User: A phenylalanine on one helix sits at the centre of this site on Complexin-2 from Bacillota. How does my antibody Fv engage it?

Target, possibly a single domain: MFYTMEEAAVLGGFLELYLDRDSVDPAVRERHRKFRQGLMRGALERADYEWAAATLGFLRPQWWPEHEDHRALENALLKTRTLASKKE

Starting Fv: VH: QVQLQQPGAELVKPGASVKLSCKASGYTFTRDIIHWVKQRPGRGLEWIGRILALNGLIAYNEKFKSKATLTVDKPSSTAYMALSSLTSADSAVYYCARMDAWTDLSFDYWGQGTTLTVSS VL: QAVVTQESALTTSPGETVTLTCRSSTGAVTTSNYANWVQEKPDHLFTGLIGGTSNRVPGVPARFSGSLIGDKAALTITGGQTEDEAIYFCALRYGLTTVFGGGTKLTVL

Modelled complex:
């Protein structure tokens, strides 16, 4: 088990809030949709974790430190970085 | 070794456009957040924007939103900044600088800068 | 539009400790501003020193440290050296954007 239910919900909601917008490149929105499907199915791969880690790093200032979900987002980010670093 | 390579100089006419390049070498580019910074004598540094190399997410300084367009070309590990409708106010040195998206904390590498001269 | 303010100039001597500050027009600087410190030496040589308030860039000498002091971000040089003579810029994050300060010219006599 990789993410707790809270971490998965907060991670998915946060990404949707910032990436499901008309101003975001359609290719980025599609990649996010694929990530969300993998998250829901428990079928994420290393490339998904690499994508998520970079994207969360870029967006990170939006949740720190006043965000009520800050701890869950931070834990999800740390888990994502760990999983992105796994060999094969 | 890690390097961000920029052309030393560009000379362009008022009203034209230019595309400045920033080529990364010696490391994996896709984790990069590439920042673009303008420096004019006596005016310090102005932040223009940043782009995530992996997927092209962009944040702009509102002042530059209609002037600058940031892109990346992942196969060549190159970030670009296009500047449009050039005037003498656009004459400056332009830097690219890197943050690692996984750490997202610090400017760990800087390009040497491109001196842009807008002249008749 | 946030304005980031630094001392225009400071003078120190070799071996002395000096602290540069970085103030935000919007209020107290916090860790949410991810303060960065960058050194400019002659011929436009830029080097990142500190990011995320206090995290030293690998390879940066330990005499450079970053912190929050009162309402400001601060760069402290403990036991300054003649090669530390440079212009120091801070940068503060506001959401997804960044604002640079005007820079502090540090003279080491």
């Amino acid at each position: 088990m990789f993410y707790t239910m809270e971490e998965a919900a907060v991670l998915g909601g946060f990404l949707e809030l910032y990436l499901d917008r008309d101003s975001v490149d359609p290719a980025v929105r599609e990649r996010h949709r694929k990530f969300r499907q993998g998250l829901m199915r428990g079928a994420l791969e290393r490339a998904d974790y690499e994508w998520a880690a970079a994207t969360l790093g870029f967006l990170r200032p939006q949740w720190w430190p006043e965000h009520e979900d800050h701890r869950a987002l931070e834990n999800a980010l740390l888990k994502t970085r760990t999983l992105a670093s796994k060999k094969e | 070794q890690v390097q961000l390579q920029q052309p030393g100089a560009e000379l362009v006419k008022p009203g034209a456009s230019v595309k400045l390049s920033c080529k990364a070498s010696g490391y994996t580019f896709t984790r990069d957040i590439i920042h673009w910074v303008k420096q004019r004598p006596g005016r310090g540094l102005e932040w223009i924007g940043r782009i995530l190399a992996l997927n092209g997410l962009i944040a702009y300084n509102e002042k530059f939103k209609s002037k600058a367009t940031l892109t990346v070309d992942k196969p060549s590990s190159t970030a670009y900044m296009a500047l449009s409708s050039l005037t003498s106010a656009d004459s400056a040195v332009y830097y690219c600088a890197r943050m690692d998206a996984w750490t997202d904390l610090s400017f760990d590498y800087w390009g040497q800068g491109t001196t842009l001269t807008v002249s008749s | 539009q946030a304005v980031v303010t630094q001392e225009s100039a400071l003078t120190t001597s070799p071996g002395e400790t000096v602290t540069l500050t970085c103030r935000s027009s919007t209020g107290a600087v916090t860790t949410s501003n991810y303060a960065n410190w960058v050194q400019e030496k002659p011929d436009h040589l830029f080097t990142g020193l500190i990011g995320g308030t206090s995290n030293r860039v690998p390879g940066v000498p330990a005499r450079f440290s970053g912190s929050l002091i009162g309402d400001k971000a601060a760069l402290t040089i403990t036991g300054g050296q003649t090669e530390d003579e440079a212009i120091y810029f801070c940068a503060l994050r506001y959401g997804l954007t960044t604002v640079f300060g005007g820079g502090t010219k540090l003279t080491v006599l």

Reply: The structures and outcomes here are all computed predictions, with no binding measurements behind them. Numbered sequentially along each chain, that residue is target F58, surrounded by heavy-chain I33, R50, L52 and L57 and light-chain L96. Heavy-chain loops also cover target A54, R60 and R81, while the light chain meets target P61 and W64. Each variant is compared with the parent, the best design so far.

User: Does binding survive heavy-chain D104N intact?

Reply: No, it is predicted to weaken. This CDR-H3 aspartate forms a salt bridge with target R60. Asparagine has a similar shape but no charge, which probably explains the loss, though the variant cannot be placed reliably on the target.

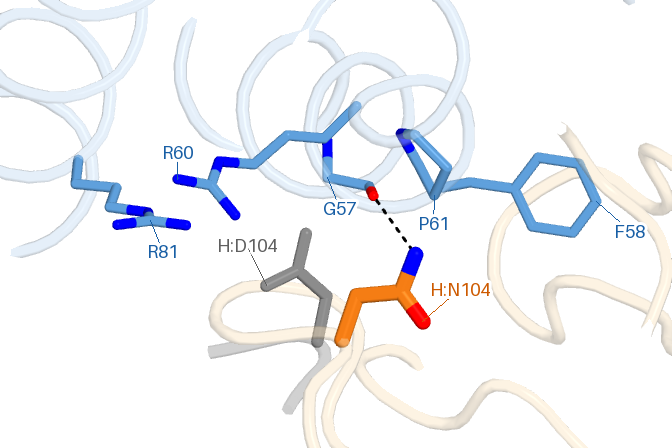
Heavy-chain D104N, with the old side chain gray, the new one orange, and target residues including R60 and R81 blue. The close-ups each come from a single predicted structure, whose polar contacts are dashed; the discussion ignores those that don't recur across predictions.

User: Is light-chain R93F likely to gain or lose affinity?

Reply: Likely to gain, and it becomes the parent. Both side chains rest against target P61 from CDR-L3, but an aromatic face plausibly suits the proline ring better. Heavy-chain contacts also appear: L57 with target L59, W102 with target A54, and a backbone hydrogen bond from T103 to target R81.

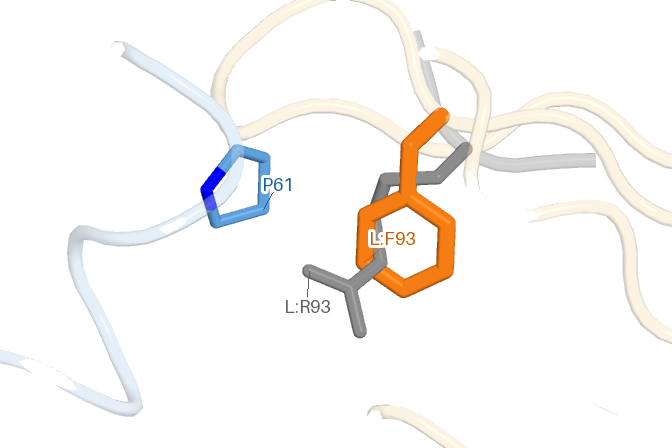
Light-chain R93F beside target P61.

User: Would you tag light-chain F93Q as better, worse or a tie?

Reply: A predicted tie, so phenylalanine stays. Glutamine only grazes target P61, which suggests that the earlier gain owes something to removing arginine, beyond any aromatic packing.

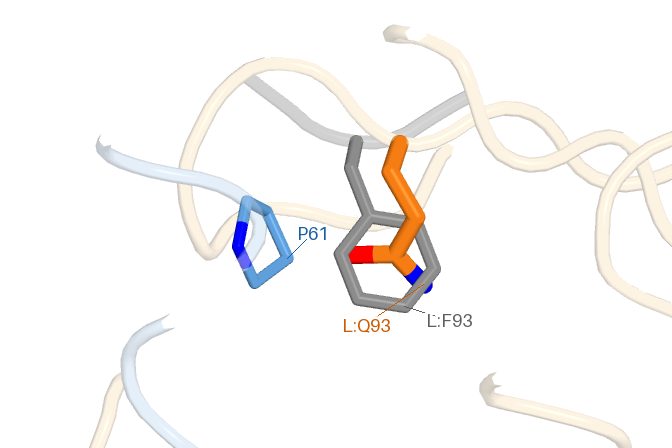
Light-chain F93Q beside target P61.

User: Is heavy-chain L52Y an improvement or a regression?

Reply: A large regression in predicted binding. This CDR-H2 leucine fits against target A54 and F58. Tyrosine may be too bulky there, but the variant has no dependable structure to confirm that.

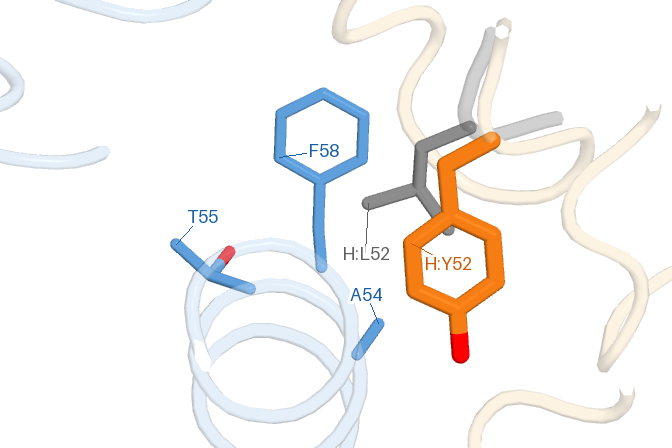
Heavy-chain L52Y with target A54, T55 and F58.

User: Does light-chain S32G favour binding or disfavour it?

Reply: It favours predicted binding and is carried forward. In the parent, this CDR-L1 serine lies against target W64 and P65, which glycine hardly reaches. The contacts do not explain the gain, though glycine might let the loop settle more comfortably.

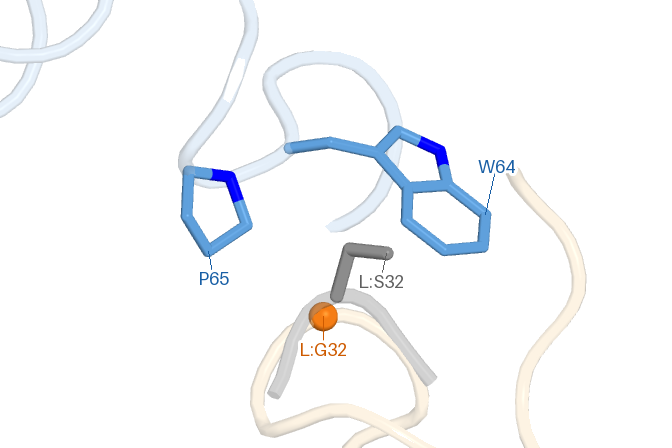
Light-chain S32G near target W64 and P65.

User: Should I expect light-chain Y34E to boost binding?

Reply: No, expect a decline. The CDR-L1 tyrosine covers target R60 and P61, while glutamate trades that packing for a salt bridge to R60. The charge pair apparently cannot replace the ring's broad surface.

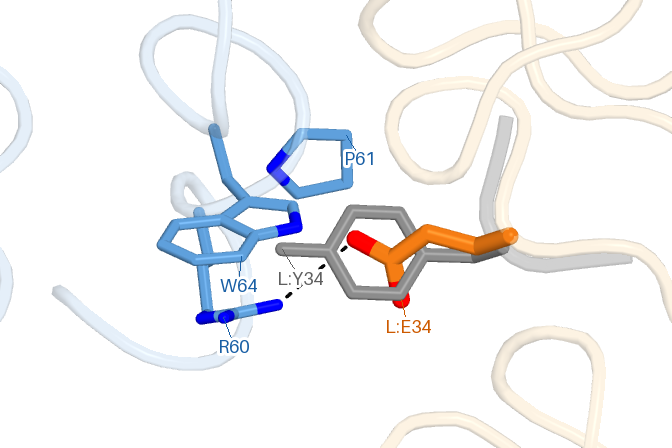
Light-chain Y34E with target R60, P61 and W64.

User: Does binding survive heavy-chain I33L and L54I together?

Reply: No, modelled binding weakens. Position 33 in CDR-H1 still meets target F58. In CDR-H2, leucine 54 rests against target W51 and A54, whereas isoleucine only skims them and E50. Heavy-chain L57 also loses target L59. Looser packing is a plausible cause, but neither mutation is tested alone.

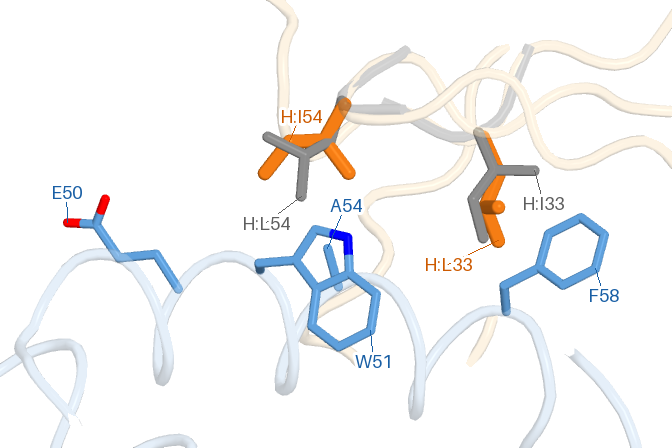
Heavy-chain L54I and I33L with target E50, W51, A54 and F58.

User: Is light-chain F93W likely to gain or lose affinity?

Reply: Likely to lose. Tryptophan contacts target P61 just as phenylalanine does, so the contacts offer no explanation. Since glutamine is tolerated, the larger double ring may simply fit less well.

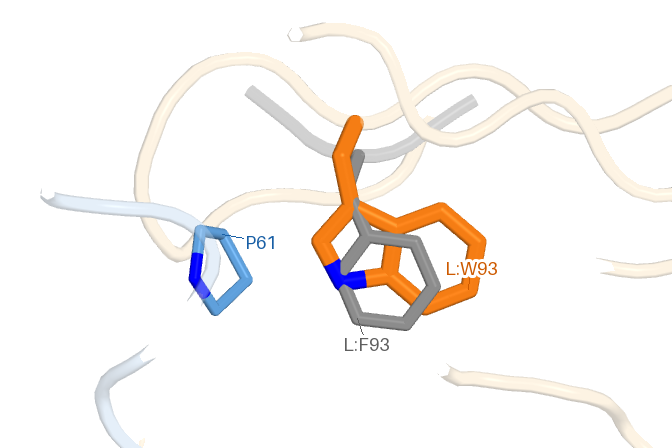
Light-chain F93W beside target P61.

User: Better, worse or a tie for heavy-chain R50Q with T103V?

Reply: A computed tie, leaving the parent unchanged. Glutamine 50 keeps arginine's packing against target F58 but drops the hydrogen bond to its backbone, and heavy-chain L57 loses target L59. Valine 103 retains the backbone hydrogen bond to target R81. The lost contacts seem dispensable in this pairing.

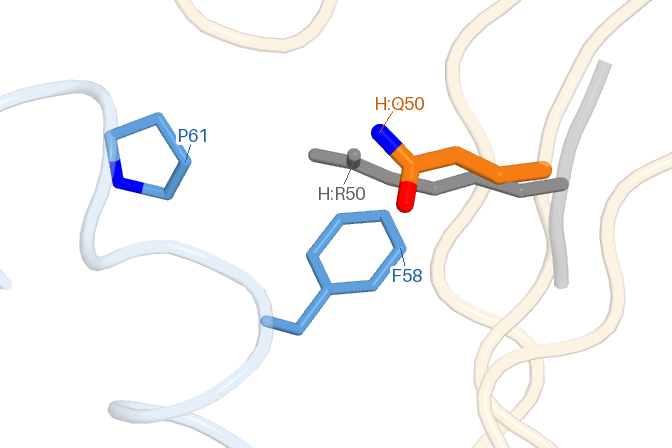
Heavy-chain R50Q with target F58 and P61.

User: Is heavy-chain W102Y an improvement or a regression?

Reply: Neither; it is predicted to perform on par, so the parent stays. This CDR-H3 tryptophan touches target E50, A53, A54 and A84. Tyrosine gives up E50, still covers the alanines, and adds a backbone hydrogen bond to target R81, apparently an even exchange.

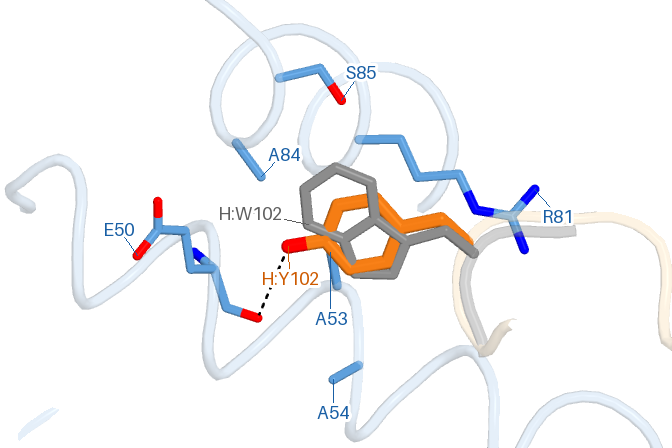
Heavy-chain W102Y with target E50, A53, A54, R81 and A84.

User: Does heavy-chain T103D favour binding or disfavour it?

Reply: Neither, the prediction suggests, and threonine stays. Both residues hydrogen-bond to target R81 through the backbone, which may be why adding a negative side chain near that arginine makes little difference.

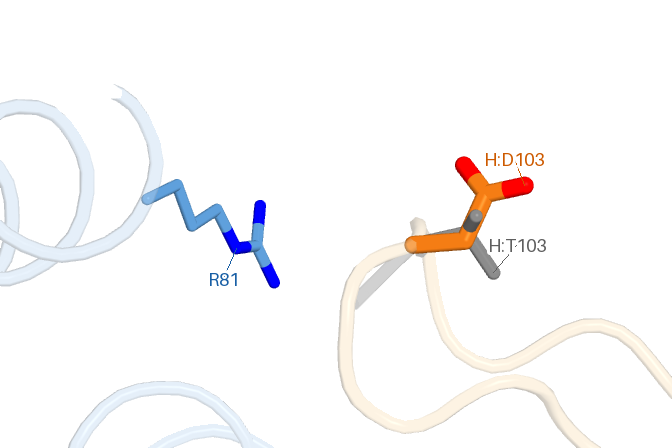
Heavy-chain T103D beside target R81.

User: Should I expect a boost from light-chain Y34D with G95F?

Reply: No, expect binding to decline. Aspartate 34 gives up tyrosine's packing against target R60 and P61, scarcely reaching R60. Glycine 95 only brushes target P61 and Q62, while phenylalanine lies against target Y18 and Q62, and neighbouring light-chain L96 loses target L59. The result echoes Y34E, though either mutation could contribute.

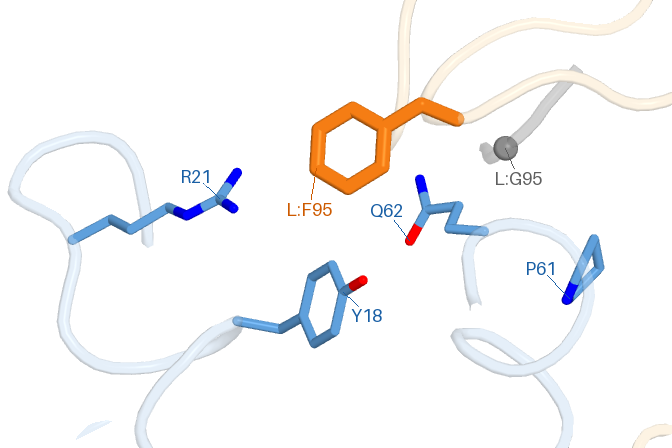
Light-chain G95F with target Y18, R21, P61 and Q62.

User: Does binding survive heavy-chain W102Y plus S106A intact?

Reply: Yes, and it is predicted to improve, so both mutations enter the parent. Tyrosine again keeps the target's alanine patch, loses E50 and gains the backbone bond to R81. Heavy-chain L57 exchanges target L59 for V28. Position 106 has no consistent target contact as serine or alanine. Because W102Y alone ties, S106A seems to matter, by itself or with the tyrosine, perhaps by shaping CDR-H3.

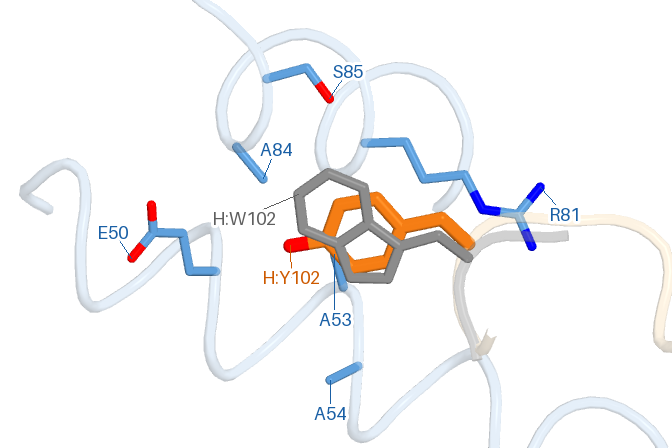
Heavy-chain W102Y with target E50, A53, A54, R81 and A84.

User: Is heavy-chain L54F with T103V likely to gain or lose affinity?

Reply: Likely to lose. Phenylalanine keeps leucine's contacts with target W51 and A54 and adds E50, whose backbone now hydrogen-bonds to heavy-chain Y102. Valine 103, however, loses the backbone bond to target R81. T103V is tolerated alongside R50Q, which casts suspicion on the bulkier residue 54, but the parent differs and the blame remains uncertain.

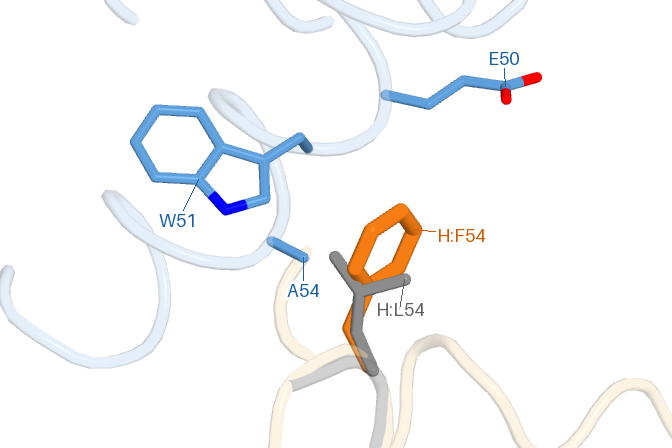
Heavy-chain L54F with target E50, W51 and A54.

User: How would you tag heavy-chain L52W with light-chain G95H: better, worse or a tie?

Reply: Far worse, as modelled. Tryptophan keeps target A54 and F58 and adds T55, while histidine hydrogen-bonds to target Y18 where glycine only brushes P61 and Q62. Heavy-chain A59, M99 and D104 gain contacts with target F58, R60 and R81, respectively. Yet heavy-chain L54 leaves target W51 and A54, and heavy-chain N55 loses its hydrogen bond to target T55. The large ring may pry CDR-H2 away, although its effect is not isolated.

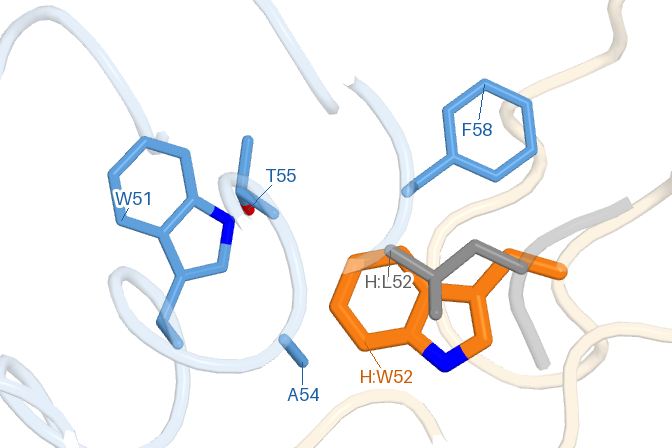
Heavy-chain L52W with target W51, A54, T55 and F58.

User: Is heavy-chain L52F an improvement or a regression?

Reply: A large predicted regression. Phenylalanine still meets target A54 and F58, but the antibody shifts. Heavy-chain L54 loses target W51 and A54, and heavy-chain Y102 loses target A84. New contacts with target R60, R81 and the E50 backbone apparently fail to compensate. Every aromatic tried at 52 accompanies a steep drop, suggesting a space sized for leucine.

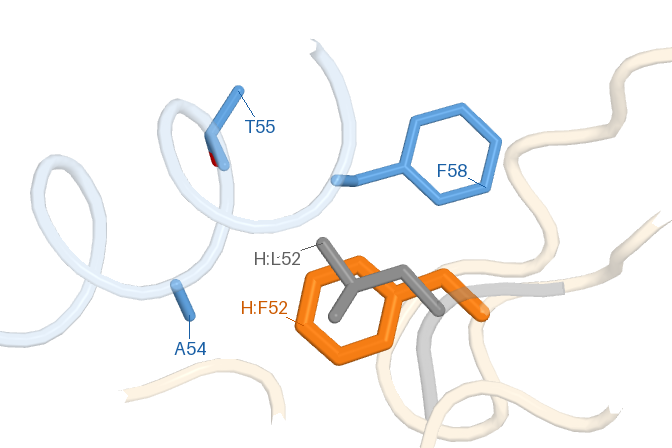
Heavy-chain L52F with target A54, T55 and F58.

User: Does heavy-chain I33D with Y102F favour binding or disfavour it?

Reply: It strongly disfavours predicted binding. Aspartate 33 still touches target F58, placing a charge where isoleucine offers a nonpolar surface. Residue 102 leaves the alanine patch and its backbone bond to lie against target L78 and R81. Heavy-chain A101 moves from target A54 to G57 and R60, and heavy-chain T103 loses its bond to target R81. Light-chain Y34 loses target R60 as light-chain T31 gains target P65. Burying a charge, removing the hydroxyl, or both could drive this rearrangement.

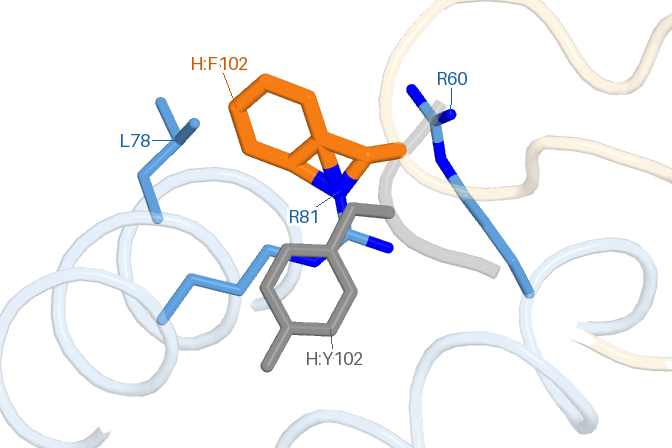
Heavy-chain Y102F with target R60, L78 and R81, the old binder overlaid on the new pose.

User: Which design comes out best overall?

Reply: The one carrying light-chain R93F and S32G with heavy-chain W102Y and S106A. It is predicted to bind far better than the starting Fv, with a confidently modelled interface.

Final Fv: VH: QVQLQQPGAELVKPGASVKLSCKASGYTFTRDIIHWVKQRPGRGLEWIGRILALNGLIAYNEKFKSKATLTVDKPSSTAYMALSSLTSADSAVYYCARMDAYTDLAFDYWGQGTTLTVSS VL: QAVVTQESALTTSPGETVTLTCRSSTGAVTTGNYANWVQEKPDHLFTGLIGGTSNRVPGVPARFSGSLIGDKAALTITGGQTEDEAIYFCALFYGLTTVFGGGTKLTVL

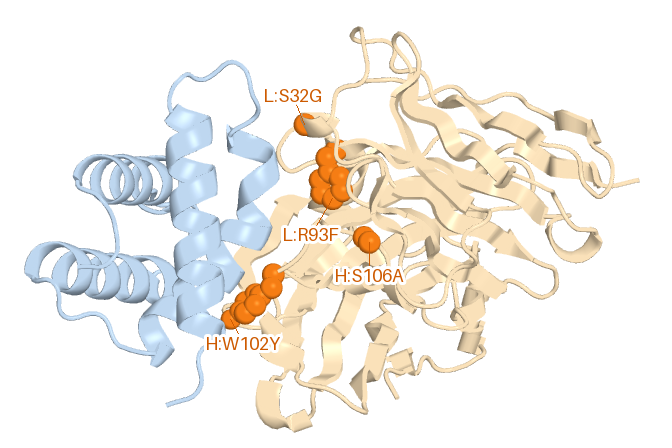
The final complex, with the target pale blue, the binder pale orange, and side chains that differ from the start as orange spheres.

User: What does this target want from a binder?

Reply: Around target F58, A54 and W51, the predictions favour moderately sized aliphatic side chains: heavy-chain I33, L52 and L54, supported by the unvaried heavy-chain L57 and light-chain L96. At target R60 and P61, they favour a negative charge at heavy-chain 104, tyrosine at light-chain 34, and an uncharged phenylalanine or glutamine at light-chain 93. The target's A53, A54 and A84 patch accepts tyrosine or tryptophan at heavy-chain 102, while heavy-chain 103 works through its backbone. Small residues also appear useful, namely glycine at light-chain 32 and alanine at heavy-chain 106 alongside Y102.

The predictions argue most clearly against aromatics at heavy-chain 52. They also discourage neutralising heavy-chain D104, acids at light-chain 34, and arginine or tryptophan at light-chain 93. On the less certain evidence of paired mutations, avoid a charge at heavy-chain 33 or reshaping heavy-chain L54.